Side-chain substitutions in a minibinder against an ergosterol biosynthesis protein

Target, a fungal ergosterol biosynthesis protein: MEDAKWWNVFPLSPGLLPKFLLFVSVVSVANSMQCYATLKFTKRVYSGKPFEVNGLSSRTFGTWTLLAALVRFYAAYNISNGAVYDICTGTFILAGWHFFSEWLYFGTAHIGEGLTGPLIAATTGFFWMVSQRDYYLALPAQ

Starting design, a 69-residue minibinder: QSFLERIRDFVFEFVYDDFMRELDDLLNDDDDENKPFDIFPSTIQYAALYFFLKAFFDHVLNNDGFAHL

This is the structural model for those sequences.
């Protein structure tokens, strides 16, 4: 496990899923910073009822986004660990449920603004992880 | 240069141009009281996109297409 910190920012496992997880985790950290710094980003995500976005709800959304980023980041470097893999899949299930319900049931989010990116990422991540679970769990431990 | 290599070059040129337009817009927004908090996250997101796309095209060009994504 020596020398893993500086030059191993890219997951070394074959396949693209660990790199996708890293990409999404980094983007999520940036979005979390935006949620804490201003309401602009959060109001673009929840563009259906932007008056329901305040400092507390925006920071809460950012904190959840950061937690999801941590799980996905860890999974990128531990892709063959079944428990870590499944928890990471769970973050995409939760994100998908949240954004689909806010779009279709609660009306707080609309396609075409800030919702499109998170919804695509959650849907893509979920189906990618479900469909390739056996492949990645068969890989040697990192 | 193969067809896939031409696509790669076009995609990276497009992403670079898009980032530079975004950066220029952010730097020239005189009404933005939180410029560093808009510029820094945008830069991080484009860097992450660059590295993911690099990994994608390296994988596809070296592994005979889209196998084992």
């Amino acid at each position: 496990m020596e020398d893993a910190k500086w030059w191993n920012v890219f997951p070394l496992s074959p396949g693209l899923l660990p790199k996708f997880l890293l990409f999404v985790s980094v983007v999520s950290v940036a979005n979390s910073m935006q949620c804490y710094a201003t309401l602009k980003f959060t109001k673009r995500v929840y563009s259906g009822k932007p008056f329901e976005v305040n400092g507390l709800s925006s920071r809460t959304f950012g904190t959840w986004t950061l937690l999801a980023a941590l799980v996905r980041f860890y999974a990128a470097y531990n892709i063959s660990n079944g428990a870590v893999y499944d928890i990471c899949t769970g973050t995409f299930i939760l994100a998908g449920w949240h954004f689909f319900s806010e779009w279709l049931y609660f009306g707080t989010a609309h396609i075409g603004e800030g919702l499109t990116g998170p919804l695509i990422a959650a849907t893509t991540g979920f189906f990618w992880m479900v469909s390739q679970r056996d492949y990645y769990l068969a890989l040697p431990a990192q | 240069q193969s067809f896939l290599e031409r696509i790669r070059d076009f995609v990276f040129e497009f992403v670079y141009d898009d980032f530079m337009r975004e950066l220029d817009d952010l730097l020239n927004d005189d009404d933005d009281e939180n410029k560093p908090f808009d510029i820094f996250p945008s830069t991080i997101q484009y860097a992450a996109l660059y590295f993911f796309l690099k990994a994608f095209f390296d994988h596809v060009l070296n592994n005979d297409g889209f196998a084992h994504l």

The site is a largely hydrophobic, helical surface. The binder's second helix lies along it, passing target Leu16, Lys19, Phe20 and Phe23, then Val26, Val27, Ala30, Met33, Gln34 and Ala37. At one end, a binder loop pairs with target Lys40; at the other, the binder's last residue reaches target Trp128 and Tyr136. All structures and binding effects here are computed, not measured, and may be mistaken.

Mutant 1. Leu49Lys and His68Val are made in the starting design, where Leu49, in the second helix, rests on target Phe23 and His68, in the tail, grazes target Gly15, Gln132 and Tyr135. Predicted affinity decreases, and neither substitution is kept. The complex cannot be modelled reliably. A charge against the phenylalanine ring is a plausible cost, though the valine may contribute.

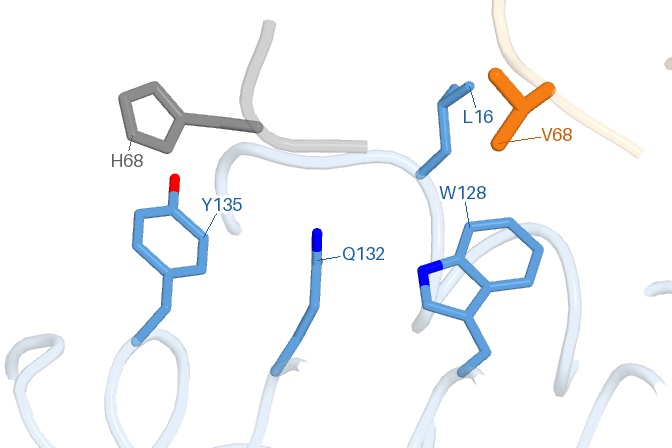
His68Val overlaid on the earlier design's pose, with the old side chain gray, the new one orange, and target Leu16, Trp128, Gln132 and Tyr135 blue. Only one of the repeated predictions is pictured each time, with dashes for its possible hydrogen bonds; only those that persist from model to model count as bonds in the text.

Mutant 2. Leu49Tyr and His68Leu replace the same leucine on target Phe23 and the same lightly engaged histidine. The pair underperforms the starting design in silico and is dropped. Its placement on the target is uncertain. Tyrosine, like lysine, is longer and more polar than leucine, so position 49 may prefer a compact hydrocarbon.

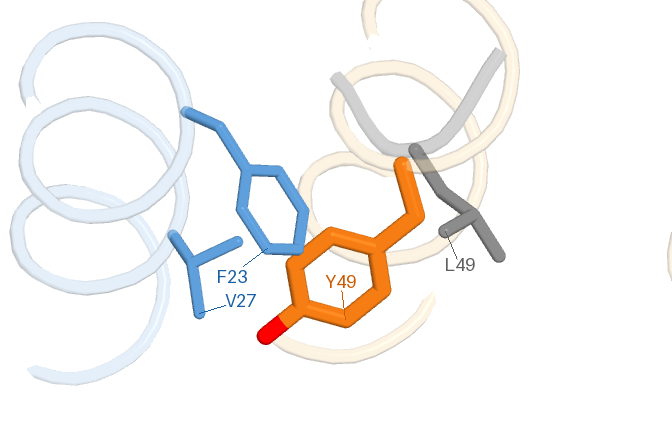
Leu49Tyr overlaid on the earlier design's pose, beside target Phe23 and Val27.

Mutant 3. Asp32Pro replaces a loop residue salt-bridged to target Lys40, and Ala55Pro a second-helix residue that brushes target Leu16 and Lys19. The result is a predicted loss, so the starting design stands. No dependable binding geometry emerges. Proline cannot form the salt bridge, and within a helix it lacks the amide hydrogen needed for backbone bonding; either defect could matter.

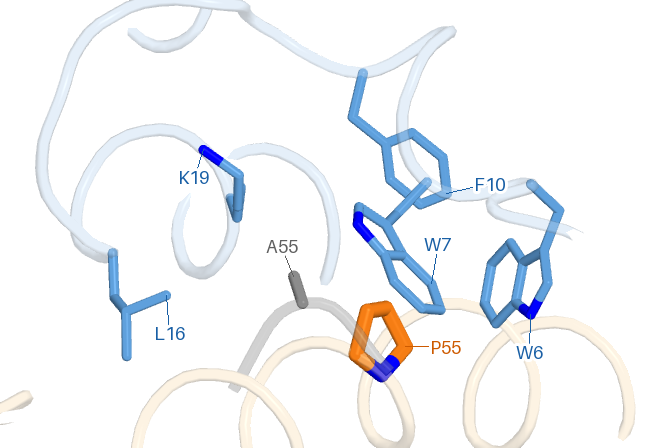
Ala55Pro with target Trp6, Trp7, Phe10, Leu16 and Lys19.

Mutant 4. Pro41Leu and Ala55Asp both fall in the second helix, where Pro41 lies against target Ala30 and Gln34, and Ala55 skims target Leu16 and Lys19. Predicted affinity increases greatly, and this becomes the best design so far. Leu41 keeps the proline's partners and adds target Met33, while Asp55 settles against target Lys19. Leucine probably buries more nonpolar surface and steadies the helix, and aspartate suits a neighboring lysine, but their shares cannot be separated.

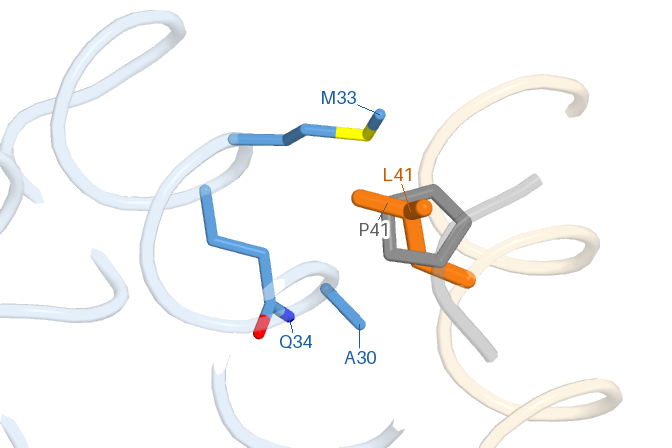
Pro41Leu with target Ala30, Met33 and Gln34.

Mutant 5. Asp55Gly removes the side chain on target Lys19. Leu69Met alters the terminal residue, which touches target Trp128 and hydrogen-bonds through its backbone to target Leu16, Leu17, Trp128 and Tyr136. The mutant underperforms in silico and is set aside. Gly55 makes only glancing contacts, and Met69 loses the bonds to Leu17 and Trp128, although binder Phe51 now meets target Trp6. Lost packing and glycine's poor helix propensity may be responsible.

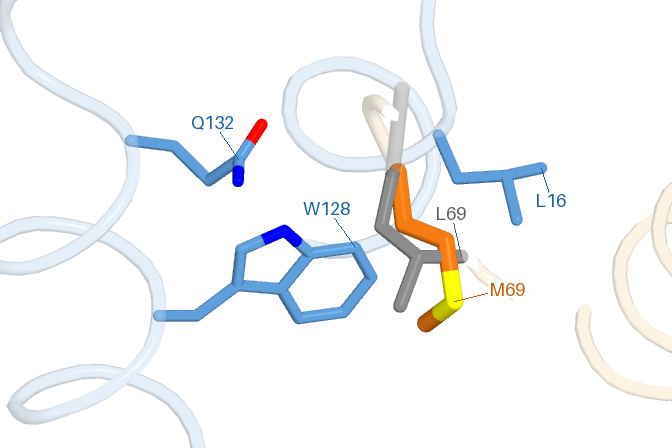
Leu69Met with target Leu16, Trp128 and Gln132.

Mutant 6. Arg21Met replaces a first-helix arginine salt-bridged to target Glu113, and Asp55Pro the aspartate on target Lys19. A large predicted loss follows, and both are discarded. The model gives no trustworthy placement. Both mutants with proline at 55 fare poorly, which suggests a disrupted helix, though each also removes a salt bridge elsewhere.

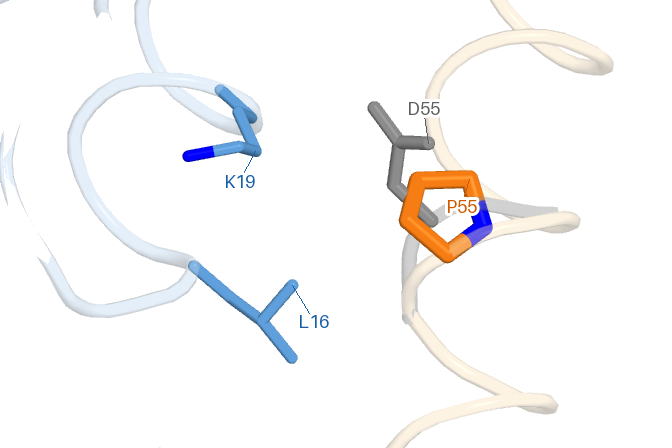
Asp55Pro with target Leu16 and Lys19.

Mutant 7. Phe52Ile exchanges a second-helix ring nestled among target Lys19, Phe20, Phe23 and Trp128, while Leu69Pro changes the hydrogen-bonded terminus. Predicted affinity decreases sharply, leaving mutant 4 in place. New contacts cannot be assigned with confidence. Isoleucine probably cannot span the aromatic cluster, and proline would restrict the terminal backbone and remove its hydrogen-bond donor.

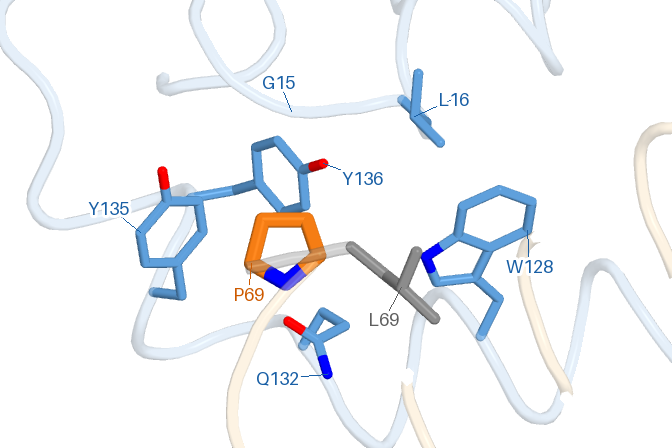
Leu69Pro with target Gly15, Leu16, Trp128, Gln132, Tyr135 and Tyr136.

Mutant 8. Asp55Glu lengthens the acid on target Lys19, and His68Asp replaces a ring that, in the best design so far, leans on target Tyr135. The pair underperforms by a wide margin in silico and is not kept. Glu55 still meets Lys19 and binder Leu69 gains target Leu16, but Asp68 has no stable partner, and the bridge from binder Arg21 to target Glu113 disappears. An unpaired charge beside the terminus may be costly, although the longer acid could also contribute.

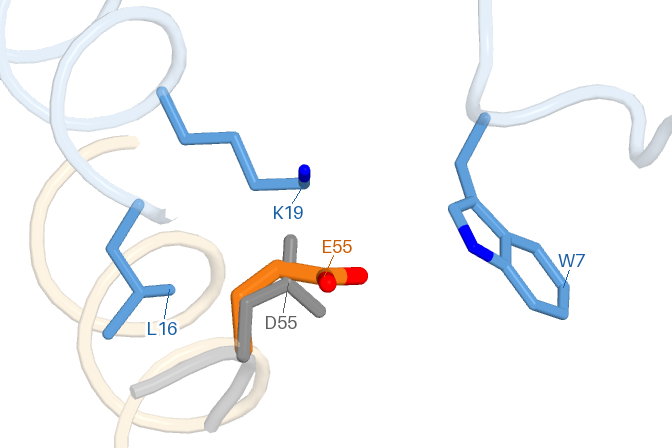
Asp55Glu with target Trp7, Leu16 and Lys19.

Mutant 9. Asp55Ser and His68Asn put neutral polar groups at those same positions, facing target Lys19 and Tyr135. Predicted affinity is essentially unchanged, and mutant 4 is retained. Ser55 stays against Lys19, Asn68 only grazes target Gln132, and the binder's Arg21 bridge is again absent. Apparently neither that bridge, the charge at 55 nor the ring at 68 is indispensable.

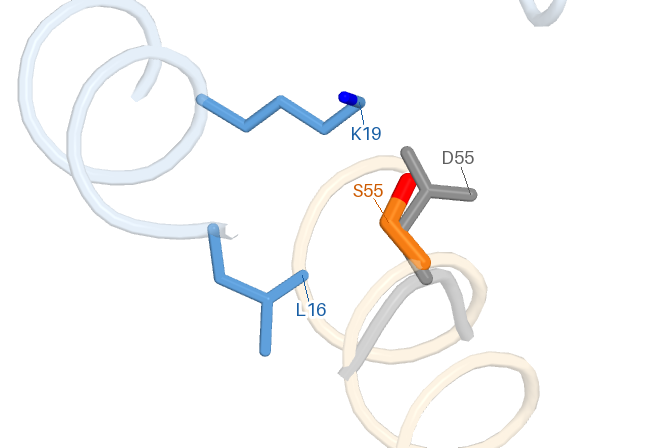
Asp55Ser with target Leu16 and Lys19.

Mutant 10. Asp30Pro, in the loop between the helices, and Asp38Leu, early in the second helix, replace acids with no lasting target contact. The mutant outperforms in silico and becomes the best design so far. Pro30 remains unengaged, whereas Leu38 covers target Thr38 and Phe41. Binder Asp25 gains salt bridges to target Lys40 and Arg44, and binder Leu26 meets that lysine. Binder Arg21, Gln45 and Ala48 lose contacts with target Glu113, Asn31 and Phe23, respectively. The extended hydrophobic face and new charge pairs seem to outweigh these losses.

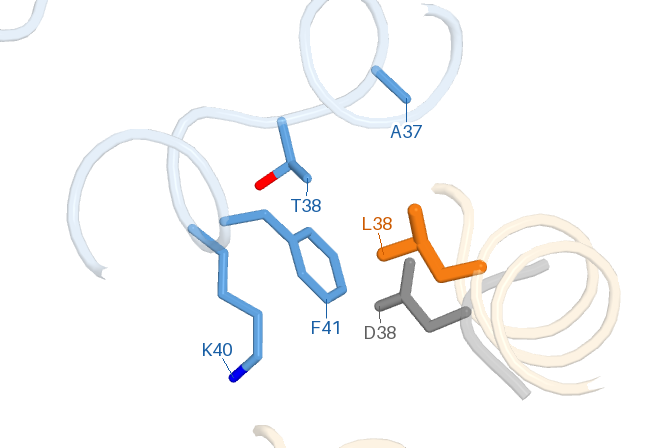
Asp38Leu with target Ala37, Thr38, Lys40 and Phe41.

Mutant 11. Pro30Asp restores the earlier aspartate, and Asp64Gly alters the tail; neither old residue holds onto the target. The outcome is neutral in silico, so mutant 10 continues with its proline. The new residues likewise find no steady partner. Since Pro30 appears dispensable, Leu38 is the likelier source of the preceding predicted gain.

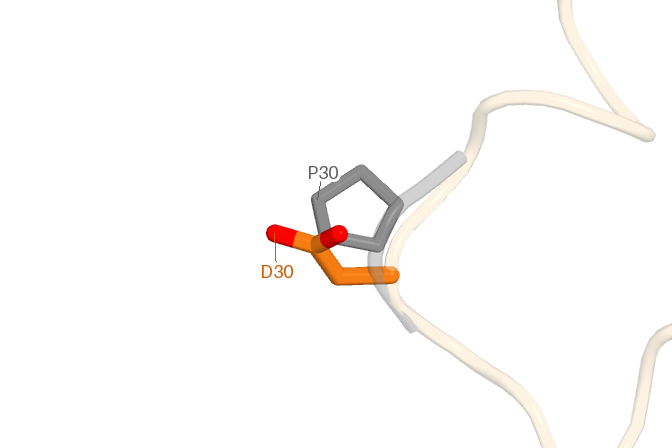
Pro30Asp, with no target residue near enough to be drawn.

Mutant 12. Ala48Met enlarges a second-helix residue resting on target Val26, and Leu69Met changes the terminal side chain against target Leu16 and Trp128. Predicted affinity holds level, and neither is adopted. Met48 adds target Trp6 and Phe23, while Met69 keeps its packing but loses the backbone bond to target Leu17. The effects may cancel, or both may be small, which would point to glycine as the liability in mutant 5.

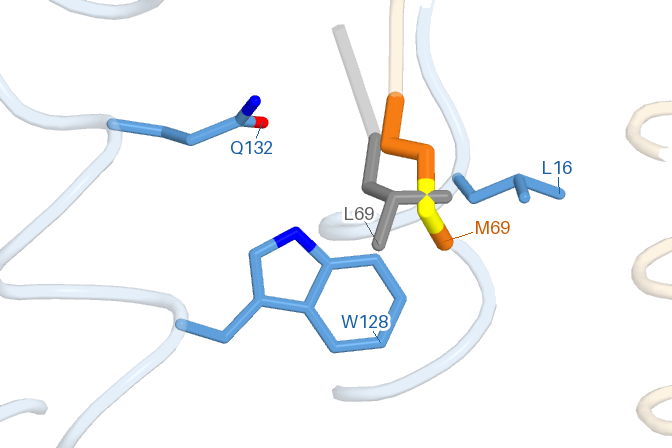
Leu69Met with target Leu16, Trp128 and Gln132.

Mutant 13. Ser42Leu and Thr43Tyr add bulk to the second helix, where Ser42 just reaches target Gln34 and Phe41 and Thr43 has no regular partner. There is no clear predicted gain or loss, and mutant 10 stays. Neither new side chain engages the target steadily, which probably explains the indifference. Contacts shift elsewhere: binder Asn34 settles on target Ala37 and binder Glu22 nears the like-charged target Glu113, while binder Leu26 leaves target Lys40 and binder Gln45 loses its bond to target Val27.

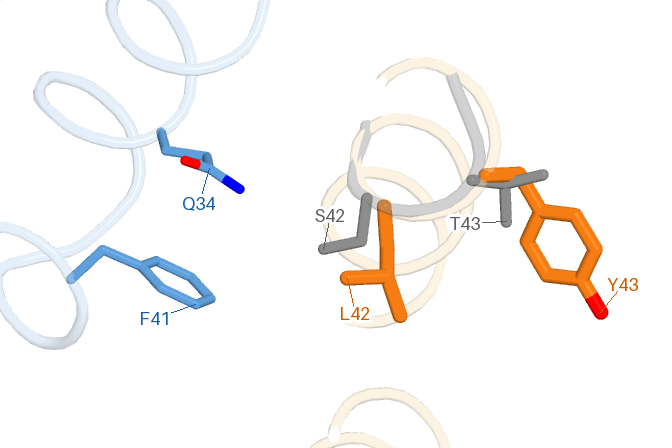
Ser42Leu and Thr43Tyr with target Gln34 and Phe41.

Mutant 14. His68Thr and Leu69His remake the tail, where His68 brushes target Gln132 and Tyr135 and Leu69 lies on target Leu16 and Trp128. The mutant roughly matches the best design so far in silico and is not carried forward. Thr68 makes only faint contacts. His69 lies against target Gln132, Tyr135 and Tyr136 and hydrogen-bonds to the glutamine, while its backbone bonds to target Leu17, Trp128 and Tyr136. The terminus seems able to trade one set of contacts for another.

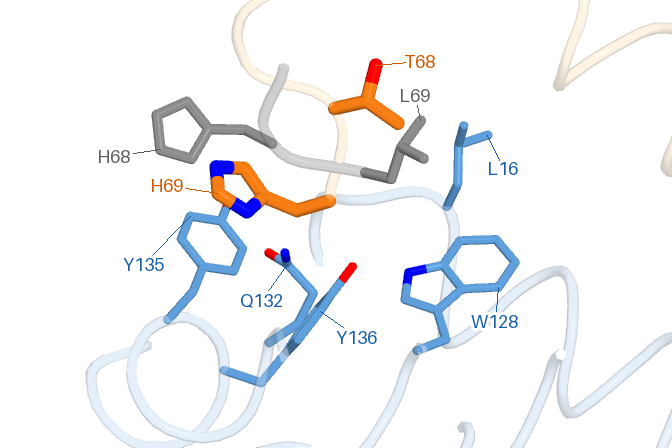
Leu69His and His68Thr with target Leu16, Trp128, Gln132, Tyr135 and Tyr136.

Mutant 15. Asn34Phe replaces a loop amide hydrogen-bonded to the backbone of target Ala37, and Phe56Ile a second-helix ring on target Leu16. Predicted affinity scarcely moves, so mutant 10 remains. Phe34 takes over the packing on Ala37 from binder Phe37, Ile56 still covers Leu16, and binder Ala48 regains target Phe23. These look like even exchanges, suggesting that position 56 need not be aromatic.

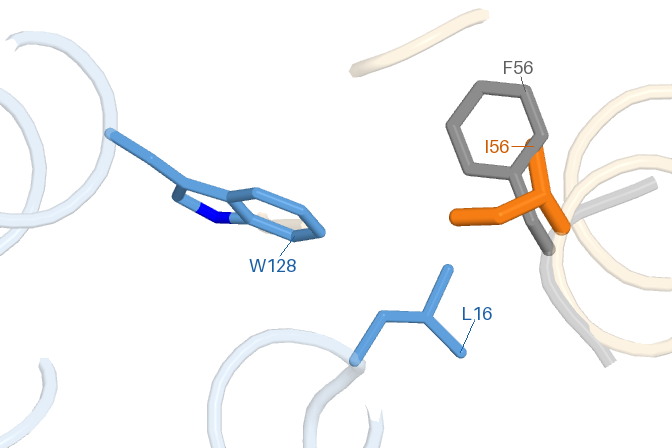
Phe56Ile with target Leu16 and Trp128.

Mutant 16. Gln45Leu replaces a second-helix residue that lies over target Val27 and Ala30 and hydrogen-bonds to target Gln34 and the Val27 backbone. Leu69Thr shortens the side chain on target Leu16 and Trp128. The predicted loss is large, and both are rejected. No reliable bound arrangement is found. Leucine cannot reproduce glutamine's hydrogen bonds and threonine offers less nonpolar surface, so either may be at fault.

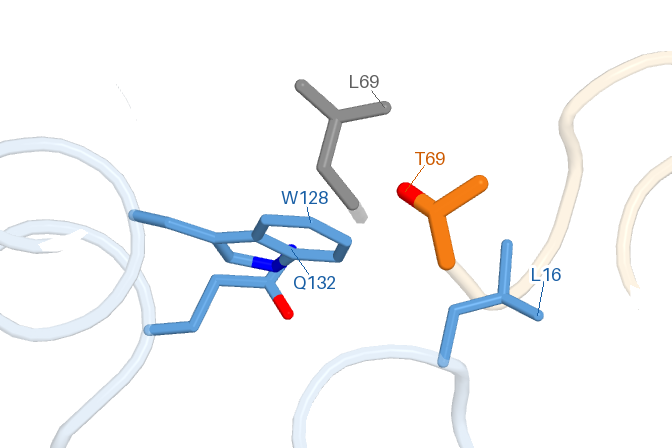
Leu69Thr with target Leu16, Trp128 and Gln132.

Mutant 17. Leu38Trp changes the leucine on target Thr38 and Phe41, and Leu41Met the one on target Ala30, Met33 and Gln34. Predicted affinity decreases steeply, and neither is kept. Trp38 trades Phe41 for Gln34, which Met41 no longer touches. Binder Ala48 regains target Phe23, but the salt bridges from binder Glu22 to target Arg44 and from binder Asp25 to target Lys40 and Arg44 vanish. The bulky indole, the flexible methionine or both may unseat this end of the binder.

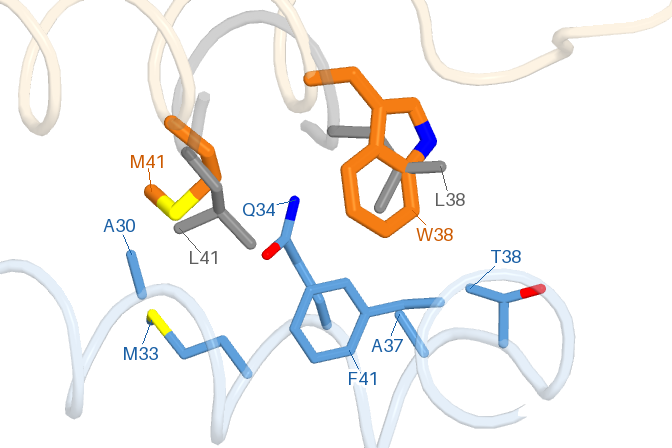
Leu41Met and Leu38Trp with target Ala30, Met33, Gln34, Ala37, Thr38 and Phe41.

The best design overall is mutant 10, carrying Asp30Pro, Asp38Leu, Pro41Leu and Ala55Asp. It far outperforms the starting design in silico, and its interface is modelled with confidence.

Final design: QSFLERIRDFVFEFVYDDFMRELDDLLNDPDDENKPFLIFLSTIQYAALYFFLKDFFDHVLNNDGFAHL

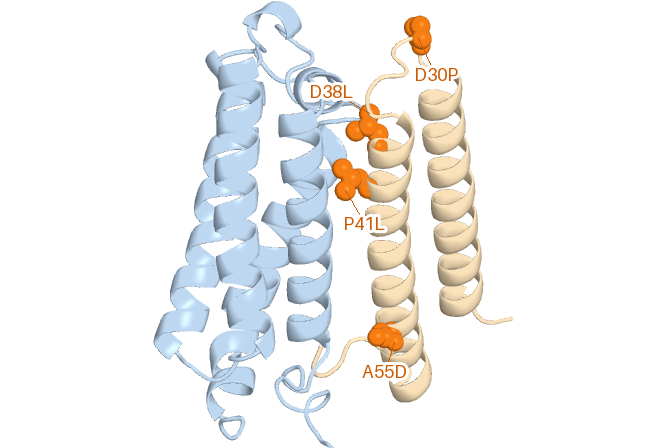
The final complex, with the target pale blue, the binder pale orange and the side chains that differ from the start as orange spheres.

Against this target, the predictions favor an unbroken helix with a long hydrophobic face. Binder Leu38 covers target Thr38 and Phe41, binder Leu41 sits on target Ala30, Met33 and Gln34, and binder Leu49 and Phe52 meet the aromatic patch around target Phe23. Within that face, Gln45 supplies hydrogen bonds, position 56 accepts phenylalanine or isoleucine, and position 55 suits a short polar residue, aspartate or serine, beside target Lys19.

At one end, the favored design pairs binder Glu22, Asp25 and Asp29 with the basic patch of target Lys40 and Arg44. At the other, the backbone of binder residue 69 hydrogen-bonds to the target, with leucine or histidine, and perhaps methionine, as its side chain. Binder positions 30, 42, 43 and 64 appear tolerant.

Because the substitutions come in pairs, each preference is an inference. With that caution, the predictions disfavor proline or glycine at binder position 55, long polar residues at 49, an acid at 68, proline or threonine at 69, removal of the ring at 52 or the amide at 45, and replacement of the leucines at 38 and 41 by tryptophan and methionine.